The target is the protein with UniProt accession Q9C0Y8: MSASHPGILHEYTERLVAFELVGKSNVTLTSNVTRSLLLFVGGLGDGLLTVPYVQELVNPLDEIGWSIVQVQTQSSYIGWGTGSLKRDDEDLHKAVDYFLHIGGADFSTRKIVLMGHSTGSQNVLYYLTQSILPNYLIAGIAQAPVSDREAAYQFNGKEKTKELVDWVKAEYLDKGLGNDVLPRSKVENFFGEVPTSANRCIDLTDVRGNDDFFSSDLSADDFAKTFGNLKEISGSTAHSQLILLMSERDEFVSPSTDKAQLLNRFRESIRPTTSNSSLSGIIPGATHNVGPKSSPEALKWLINQLITALRSFIDQ

The starting binder is a nanobody of 121 residues: EVQLVESGGGLVQPGGSLRLSCAASGFTFSDYYMAWYRQAPGKGRELVARISSGGRTYYADSVKGRFTISRDNAKNTLYLQMNSLRPEDTAVYYCARGTWSLSKGSEYDYWGQGTLVTVSS

Here is the predicted structure of the unmutated complex.
Amino acid sequence: MSASHPGILHEYTERLVAFELVGKSNVTLTSNVTRSLLLFVGGLGDGLLTVPYVQELVNPLDEIGWSIVQVQTQSSYIGWGTGSLKRDDEDLHKAVDYFLHIGGADFSTRKIVLMGHSTGSQNVLYYLTQSILPNYLIAGIAQAPVSDREAAYQFNGKEKTKELVDWVKAEYLDKGLGNDVLPRSKVENFFGEVPTSANRCIDLTDVRGNDDFFSSDLSADDFAKTFGNLKEISGSTAHSQLILLMSERDEFVSPSTDKAQLLNRFRESIRPTTSNSSLSGIIPGATHNVGPKSSPEALKWLINQLITALRSFIDQ
Amino acid sequence: EVQLVESGGGLVQPGGSLRLSCAASGFTFSDYYMAWYRQAPGKGRELVARISSGGRTYYADSVKGRFTISRDNAKNTLYLQMNSLRPEDTAVYYCARGTWSLSKGSEYDYWGQGTLVTVSS
């Protein structure tokens, strides 16, 4: 069923857009009033309007003076197979810079929260750990921070995943062909029909690959390099908050994984400790993307957590 | 041509056992994620059990501890051992070939015609 969604399409850099959905107030980031934003990045295969709960956030956020903005990156839709977290991060910095410069002139009152779903959670953590952060980027939210490698282990098998990794290293990386697209017949059981480079395959499926932030078999030392390395907000002694929201019934997570224990290990690794938000938790009854197969309470819980967090940032 | 042919269904008393088989052809069986689904009269299809190409298994809560999914890659055959059967297990049981990817999760692209299991005294 087709539908129309009122909003503003922002071209934040050449050929890349971000979609600001408009709530009942009709106030936007381009209005003559102060307004903050939740900048949203989806996971593998996602793009505008693909994550089902985003539309449900529009009016609750509008009521407290926040816009939800869905960002398209070069990795959106099928573009992720030849991308990287680094390329995504470059796109996201351009989007943040754009939104810091539109609307009113008083940037000290606009707040930005970066939220990611699934692999977008890797984008959030990567963003918070790479450089000194923009003054107004006050929090990152990671919904469904799941291991791509352990998902591959669950569905394809650990041995088959290691065989793929070894083959890609031998036939591509060792020959300087990291940017080459892999034959579909070798990788369709991992990546479907999405053209996938050798480098991207390794990023997602190798132990300590560049995307491998959330695997349960990583050590405290591994987590110290990521969760333990959040950067300062520019021109401030404050640091961004990090909120981690796991889905209780996440189909990409092995049934044998203790989600509460894993969440605790992530949180215990967060440095500075003041960035470890008490709003982190497990969304009751939620599937991976909090979609229609979720319990009815899941979406309400998610909205309440987000509103609680965003209100706390207004008071600061 | 992908084909999945179920067998082993029948009438069984409560508490009994039954072993279903699914003969697969037309594809490299060992490369695919496989599942058993069932459909009771007047209901939609529901997942019973699934098994990855590497042998990792998952079971619906209603059958955990009673049913065992397995595969013999040398014979291109998927199995479901059903023990301690109950009247509510009465359904048509379907073999399904799964596809899976990091971006889409699990989906099923080919289905067998089904085999009827009736549990009644």
């Amino acid at each position: 069923m087709s539908a129309s969604h009122p909003g503003i399409l922002h071209e934040y850099t050449e050929r890349l857009v971000a979609f600001e959905l408009v709530g009942k107030s009709n106030v936007t980031l381009t209005s003559n009033v102060t307004r903050s934003l939740l900048l949203f990045v989806g996971g593998l295969g996602d793009g505008l309007l693909t994550v089902p709960y985003v539309q449900e956030l529009v009016n609750p956020l509008d009521e407290i003076g926040w816009s939800i903005v869905q960002v398209q990156t070069q990795s959106s839709y099928i573009g992720w197979g030849t991308g990287s977290l680094k390329r995504d991060d470059e796109d996201l910095h351009k989007a943040v810079d754009y939104f810091l410069h539109i609307g009113g002139a008083d940037f000290s009152t606009r707040k930005i929260v970066l939220m990611g779903h699934s692999t977008g959670s890797q984008n959030v953590l990567y963003y918070l750990t790479q450089s000194i952060l923009p003054n107004y980027l006050i929090a990152g939210i990671a919904q469904a921070p799941v291991s791509d490698r352990e998902a591959a282990y669950q569905f394809n098998g650990k041995e088959k995943t290691k065989e793929l990794v070894d083959w890609v290293k031998a036939e591509y990386l060792d020959k300087g062909l990291g940017n080459d697209v892999l034959p579909r017949s070798k990788v369709e059981n991992f990546f479907g029909e999405v053209p996938t480079s050798a480098n991207r395959c390794i990023d997602l499926t190798d132990v300590r690959g560049n995307d491998d932030f959330f695997s349960s078999d990583l050590s405290a030392d591994d987590f110290a390099k990521t969760f333990g390395n959040l950067k300062e907000i520019s021109g401030s002694t404050a640091h961004s908050q990090l909120i981690l929201l796991m889905s209780e019934r996440d189909e990409f997570v092995s049934p044998s994984t203790d989600k509460a224990q894993l969440l605790n290990r992530f949180r215990e690794s967060i440095r500075p400790t003041t960035s470890n938000s008490s709003l982190s938790g497990i969304i009751p009854g939620a599937t991976h993307n909090v979609g229609p197969k979720s319990s009815p309470e899941a979406l309400k819980w998610l909205i309440n957590q987000l509103i609680t967090a965003l209100r706390s940032f207004i008071d600061q | 041509e992908v084909q999945l042919v179920e067998s082993g269904g029948g009438l069984v008393q409560p508490g009994g056992s039954l072993r279903l088989s699914c003969a697969a052809s037309g594809f490299t069986f060992s490369d695919y994620y496989m599942a058993w689904y069932r459909q009771a009269p007047g209901k939609g299809r529901e997942l019973v059990a699934r098994i990855s190409s590497g042998g990792r298994t998952y079971y619906a809560d209603s059958v955990k501890g009673r049913f065992t999914i397995s595969r013999d890659n040398a014979k291109n055959t998927l199995y479901l051992q059903m023990n301690s059967l109950r009247p509510e297990d009465t359904a048509v049981y379907y073999c399904a070939r799964g596809t899976w990817s990091l971006s889409k999760g699990s989906e099923y692209d080919y289905w067998g015609q089904g085999t009827l299991v009736t549990v009644s005294s």

The site of interest combines helices and loops. There the target offers aromatic and aliphatic side chains, including Leu44, Trp80, Phe155, Phe191 and Leu204, alongside polar ones such as Gln154, Lys158 and Lys160. Every structure and binding outcome here comes from prediction, not measurement. Residues are numbered sequentially along each chain, without an antibody numbering scheme. Each variant is built on the current lead, at first the starting nanobody, which cannot be placed on the target with confidence.

The binder with phenylalanine in place of Tyr33, leucine in place of Ser52 and arginine in place of Leu102 is predicted to do as poorly as the current lead. The edits touch all three binding loops, CDR1, CDR2 and CDR3 respectively, yet no reliable pose emerges, so there are no contacts to interpret. None is kept.

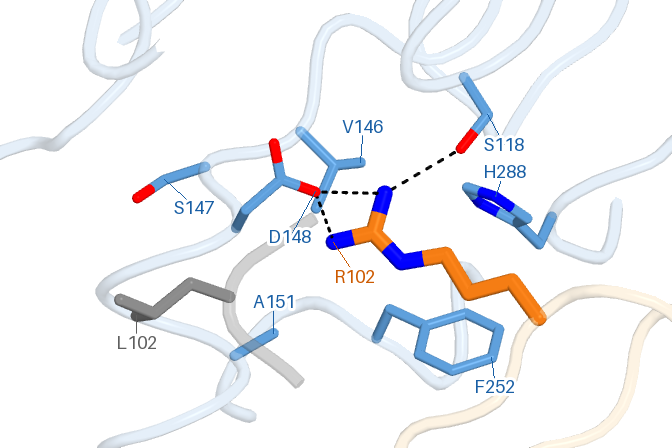
Arginine (orange) in place of Leu102 (gray), with the old binder laid onto the new pose and target residues including Asp148, Ala151 and Phe252 in blue. Only one of the repeated predictions is pictured each time, with dashes for its possible hydrogen bonds; the description keeps to bonds found in a majority of the models.

For the variant with aspartate in place of Arg56, arginine in place of Thr99, phenylalanine in place of Trp100 and methionine in place of Leu102, the predicted strength of binding grows greatly. A credible pose appears. In CDR3, Phe100 rests against target Ala151, Ala152 and Phe155, while Met102 lies against target Asp148, Phe191 and Leu204 and forms a backbone-to-backbone hydrogen bond with Phe190. In CDR2, Asp56 hydrogen-bonds to the backbone of target Lys158. Binder Arg99 finds no lasting partner. A good hydrophobic fit for CDR3 is a plausible explanation, but no single edit can take the credit. All four are carried forward.

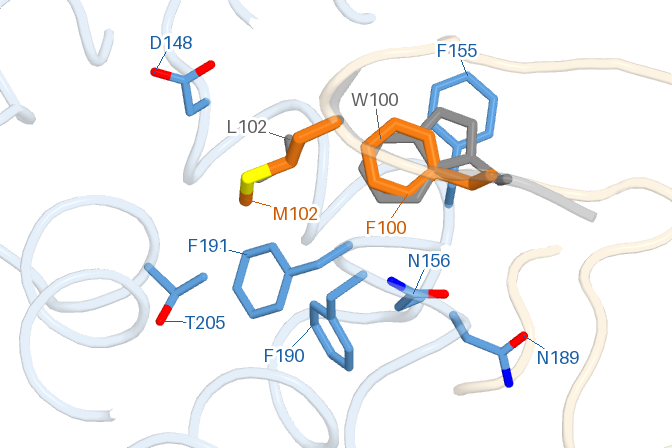
Phenylalanine in place of Trp100 and methionine in place of Leu102, with target residues including Asp148, Phe155, Phe190 and Phe191.

Glutamine in place of Ser103 renders the modelled binder about as sticky toward the target as before. This CDR3 serine sits against target Leu44 and Trp80. The longer glutamine meets Leu44 and Gly45 and hydrogen-bonds to Trp80, and CDR2 picks up contacts too. These additions bring no clear benefit, so serine stays.

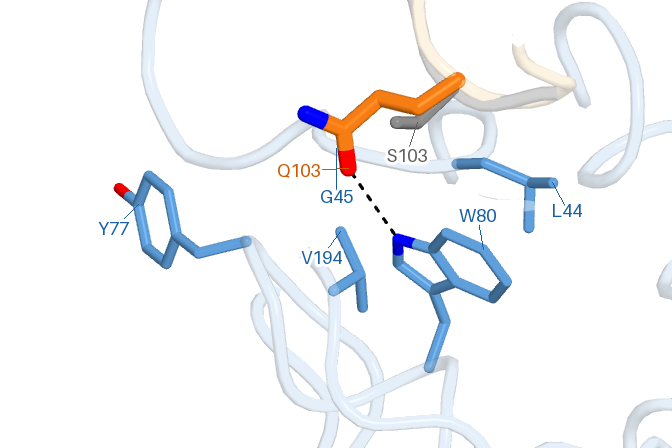
Glutamine in place of Ser103, with target Leu44, Gly45, Tyr77 and Trp80.

Computed for serine in place of Phe100: far weaker binding to the target. Without the ring that covers target Ala151, Ala152 and Phe155, the nanobody no longer has a dependable pose. A small polar side chain presumably cannot fill this nonpolar patch. Because the edit comes alone, it marks Phe100 as a likely anchor, and the current lead retains it.

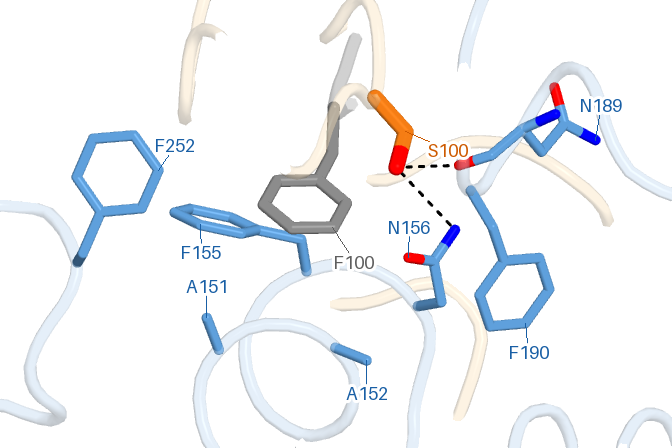
Serine in place of Phe100, with target residues including Ala151, Ala152 and Phe155.

The binder with aspartate in place of Ser30 and arginine in place of Lys104 is expected to roughly match the current lead. Position 30, in CDR1, hydrogen-bonds to target Lys160 through its backbone, which either residue can supply. Position 104, in CDR3, stays positively charged and only grazes target Phe252. Neither edit is adopted.

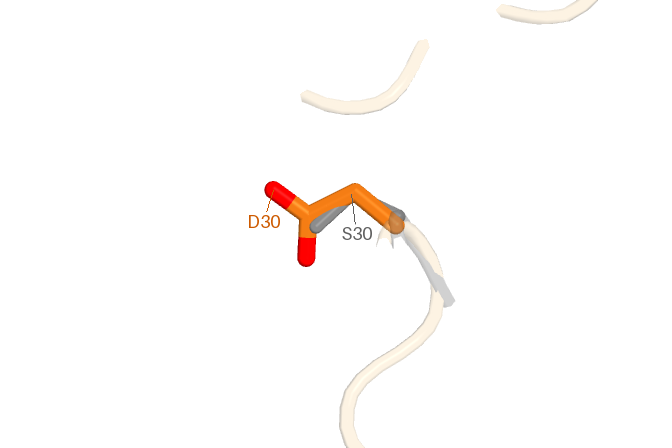
Aspartate in place of Ser30, with no target residue near enough to draw.

For the variant with only arginine in place of Lys104, the predicted strength of binding holds about steady. Arginine brushes target Gly192 as well as Phe252, and binder Ser52 gains a hydrogen bond to the backbone of target Gly157. Position 104 seems too peripheral for this conservative edit to matter, and the current lead stands.

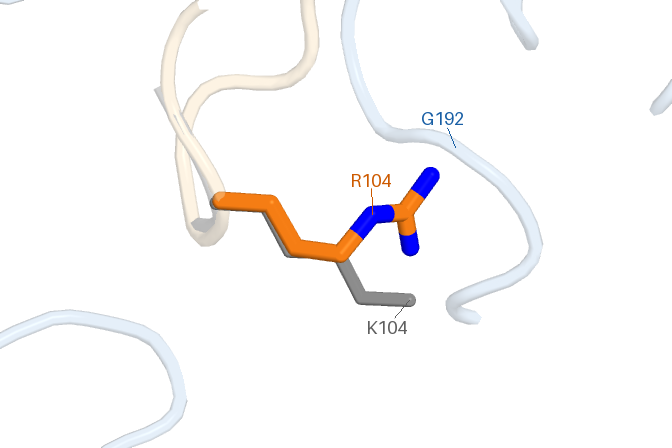
Arginine in place of Lys104, with target Gly192.

Tyrosine in place of Ser103 leaves the binder's computed stickiness essentially unchanged. The ring keeps serine's contacts with target Leu44 and Trp80 and extends to Gly45, Phe191 and Val194. The contacts do not explain why this broader packing earns nothing, and the edit is set aside.

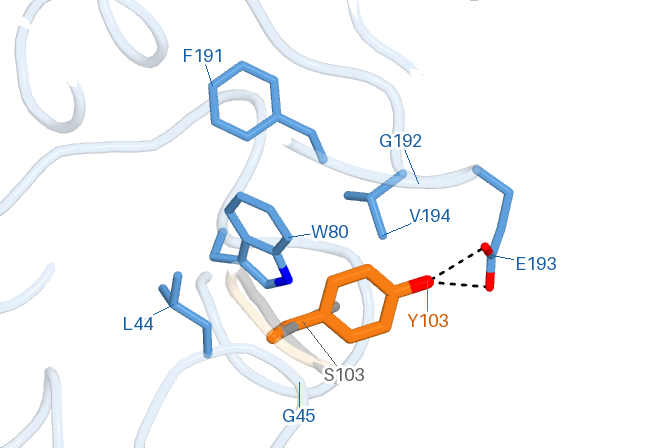
Tyrosine in place of Ser103, with target residues including Leu44, Trp80, Phe191 and Val194.

Computed for glutamate in place of Asp56: slightly tighter binding. The charge is the same and the side chain one carbon longer. Aspartate's hydrogen bond to the backbone of target Lys158 gives way to glancing contacts with Tyr153, Gln154 and Lys158, and binder Arg50 loses its packing against target Gln154. Nothing here obviously accounts for the small gain, but this variant becomes the current lead.

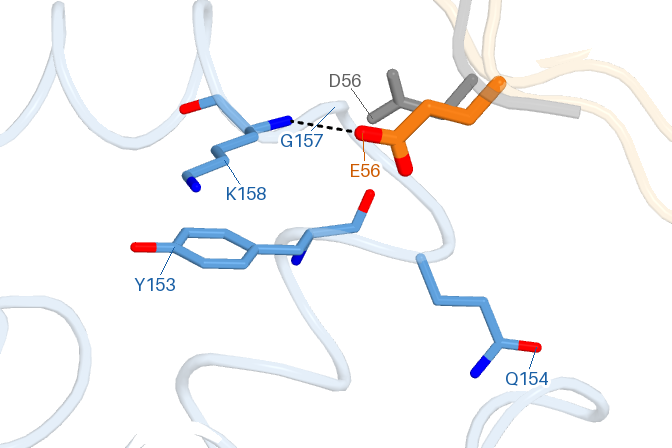
Glutamate in place of Asp56, with target Tyr153, Gln154, Gly157 and Lys158.

The binder with leucine in place of Asp31, tryptophan in place of Tyr33 and threonine in place of Tyr58 is predicted to underperform the current lead by a wide margin. In CDR1, Asp31 has a salt bridge to target Lys160 and a backbone hydrogen bond to Asn189, whereas leucine merely skims Asn189. Trp33 meets target Phe155 as tyrosine does. In CDR2, Tyr58 leans on target Gln154 and Pro255, while the shorter threonine hardly reaches Pro255. Nearby contacts shift too, with binder Ser30 and Ser53 both releasing target Lys160. Lost polar contacts, reduced packing or tryptophan's bulk could each contribute, and all three edits are dropped.

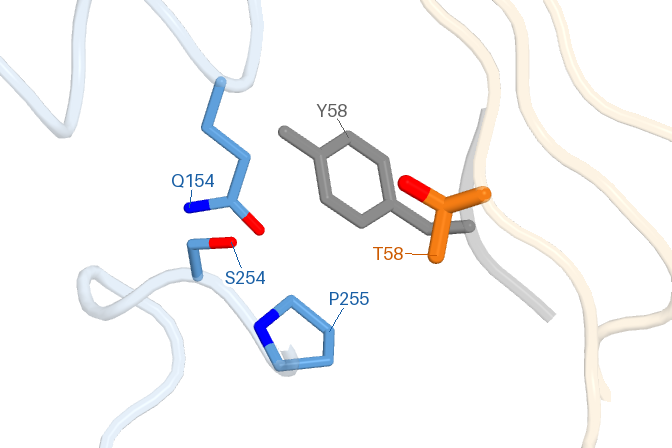
Threonine in place of Tyr58, with target Gln154, Ser254 and Pro255.

For the variant with aspartate in place of Glu56 and tryptophan in place of Ser103, modelled binding persists at about the same strength. Asp56 restores the hydrogen bond to the backbone of target Lys158. Trp103 spreads over target Leu44, Gly45, Trp80 and Val194 and hydrogen-bonds to the backbone of Phe191. Meanwhile, binder Asp31 loses its salt bridge to target Lys160. Gains and losses may cancel, and neither edit is kept.

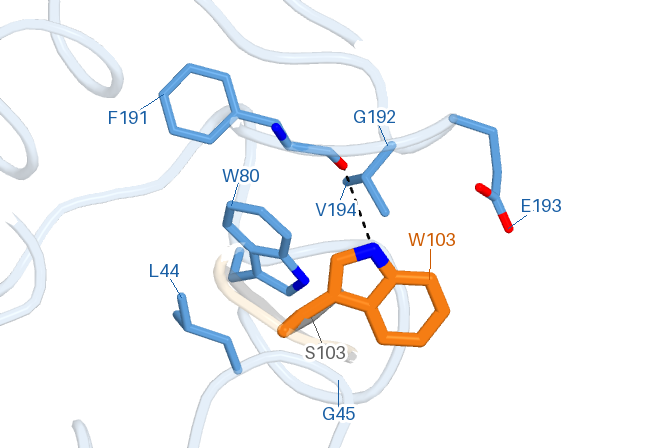
Tryptophan in place of Ser103, with target residues including Leu44, Trp80, Phe191 and Val194.

Tyrosine in place of Arg50 with isoleucine in place of Phe100 renders the binder far less sticky in the prediction. In the current lead, Arg50 of CDR2 hydrogen-bonds to target Gln154 and lies against Phe155, while binder Phe100 contacts target Ala151, Ala152, Phe155 and Phe252. The variant has no trustworthy pose. Branched isoleucine may be a poor substitute for a flat ring, though either edit could be responsible. Both are discarded.

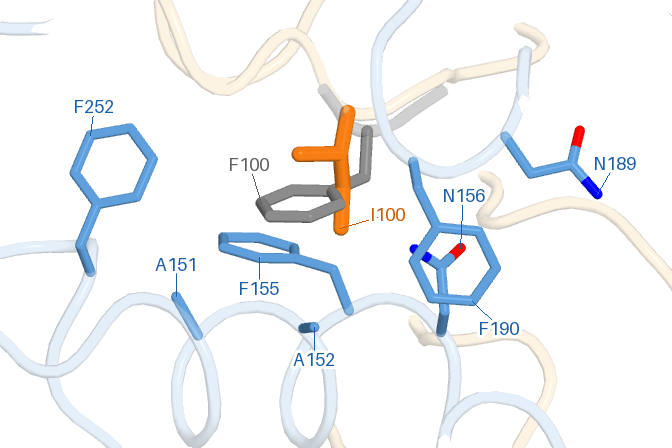
Isoleucine in place of Phe100, with target residues including Ala151, Ala152, Phe155 and Phe252.

Computed for valine in place of Arg99, leucine in place of Met102, glutamine in place of Ser103 and arginine in place of Lys104: slightly tighter binding. Arg99 by now forms a salt bridge with target Glu193, which valine gives up without finding another partner. Leu102, similarly hydrophobic, reproduces methionine's contacts. Gln103 again hydrogen-bonds to target Trp80, and Arg104 still grazes target Phe252. Those last two edits make little difference alone in an earlier lead, so the source of the gain is unclear. All four enter the current lead.

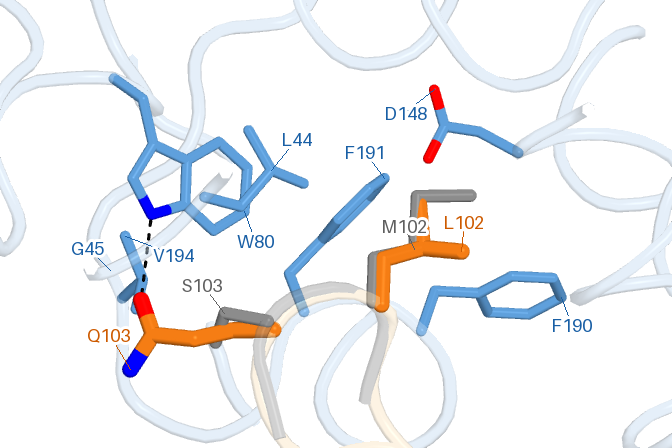
Leucine in place of Met102 and glutamine in place of Ser103, with target residues including Leu44, Trp80, Asp148 and Phe191.

The binder with tyrosine in place of Arg50 and serine in place of Gln103 is expected to fall slightly short of the current lead. Tyr50 preserves the hydrogen bond to target Gln154 and the contact with Phe155. Ser103 touches target Leu44 and Trp80 but lacks glutamine's hydrogen bond. Either edit may carry the cost, and neither is kept. Since the pose survives Tyr50 here, isoleucine at position 100 looks the likelier cause of the earlier collapse.

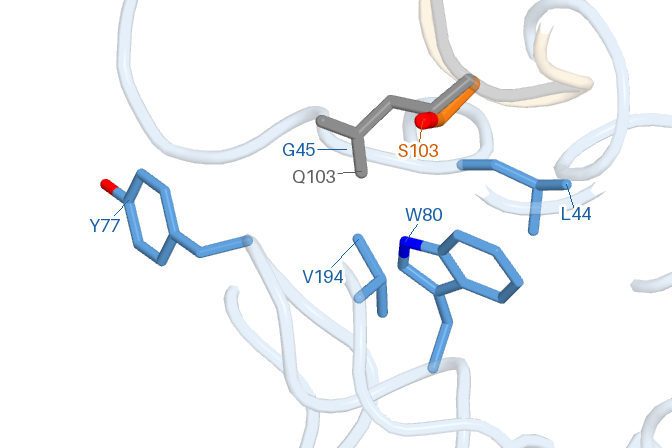
Serine in place of Gln103, with target Leu44, Gly45, Tyr77 and Trp80.

For the variant with isoleucine in place of Arg104, the predicted strength of binding stays about level. Isoleucine, like arginine, scarcely meets target Phe252, although binder Arg50 and Tyr58 gain contacts with target Gln154. Positive charge appears dispensable at position 104, and the current lead is unchanged.

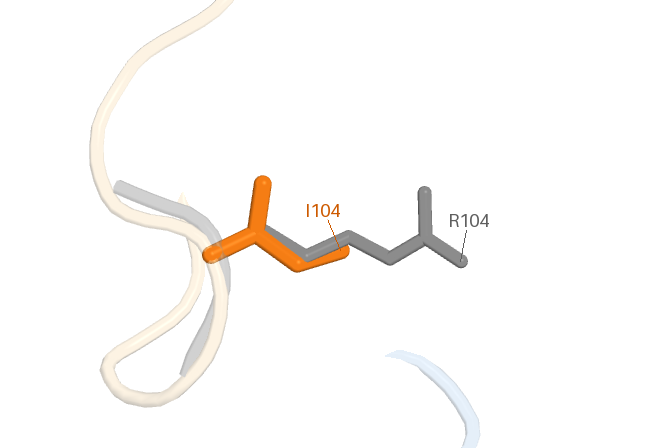
Isoleucine in place of Arg104, with no target residue within drawing distance.

The best design overall carries glutamate in place of Arg56, valine in place of Thr99, phenylalanine in place of Trp100, glutamine in place of Ser103 and arginine in place of Lys104, with position 102 back to leucine. It is predicted to bind far better than the start, with moderate confidence in its modelled interface.

Its sequence is: EVQLVESGGGLVQPGGSLRLSCAASGFTFSDYYMAWYRQAPGKGRELVARISSGGETYYADSVKGRFTISRDNAKNTLYLQMNSLRPEDTAVYYCARGVFSLQRGSEYDYWGQGTLVTVSS

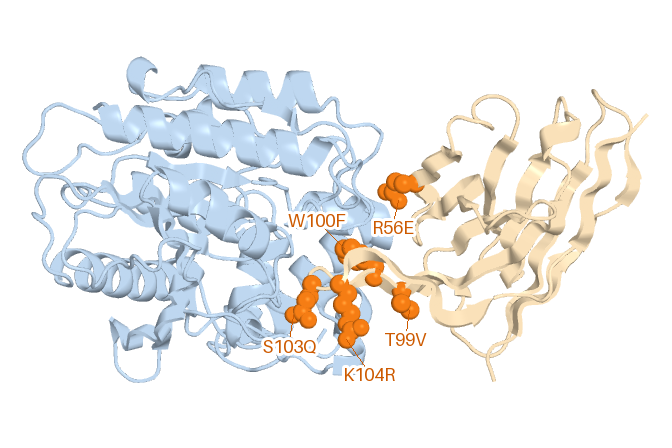
The whole final complex, with the target pale blue, the binder pale orange and side chains that differ from the start as orange spheres.

For this target, the predictions favor a hydrophobic core in CDR3: phenylalanine at position 100 against target Ala151, Ala152 and Phe155, and leucine or methionine at 102 against target Phe191 and Leu204, with its backbone bonded to Phe190. Binder Tyr33, Arg50, Ser52 and Ser106 also gather around target Phe155. Glutamate is slightly preferred to aspartate at binder position 56, and in the final model it hydrogen-bonds to the backbone of target Lys158. Position 103 accepts small, polar or aromatic side chains, with at most a slight edge for glutamine and no clear reward for bulk, while positions 30 and 104 tolerate the edits tried. The predictions argue against replacing binder Asp31, Tyr33 and Tyr58 together and, most directly, against giving up the ring of Phe100.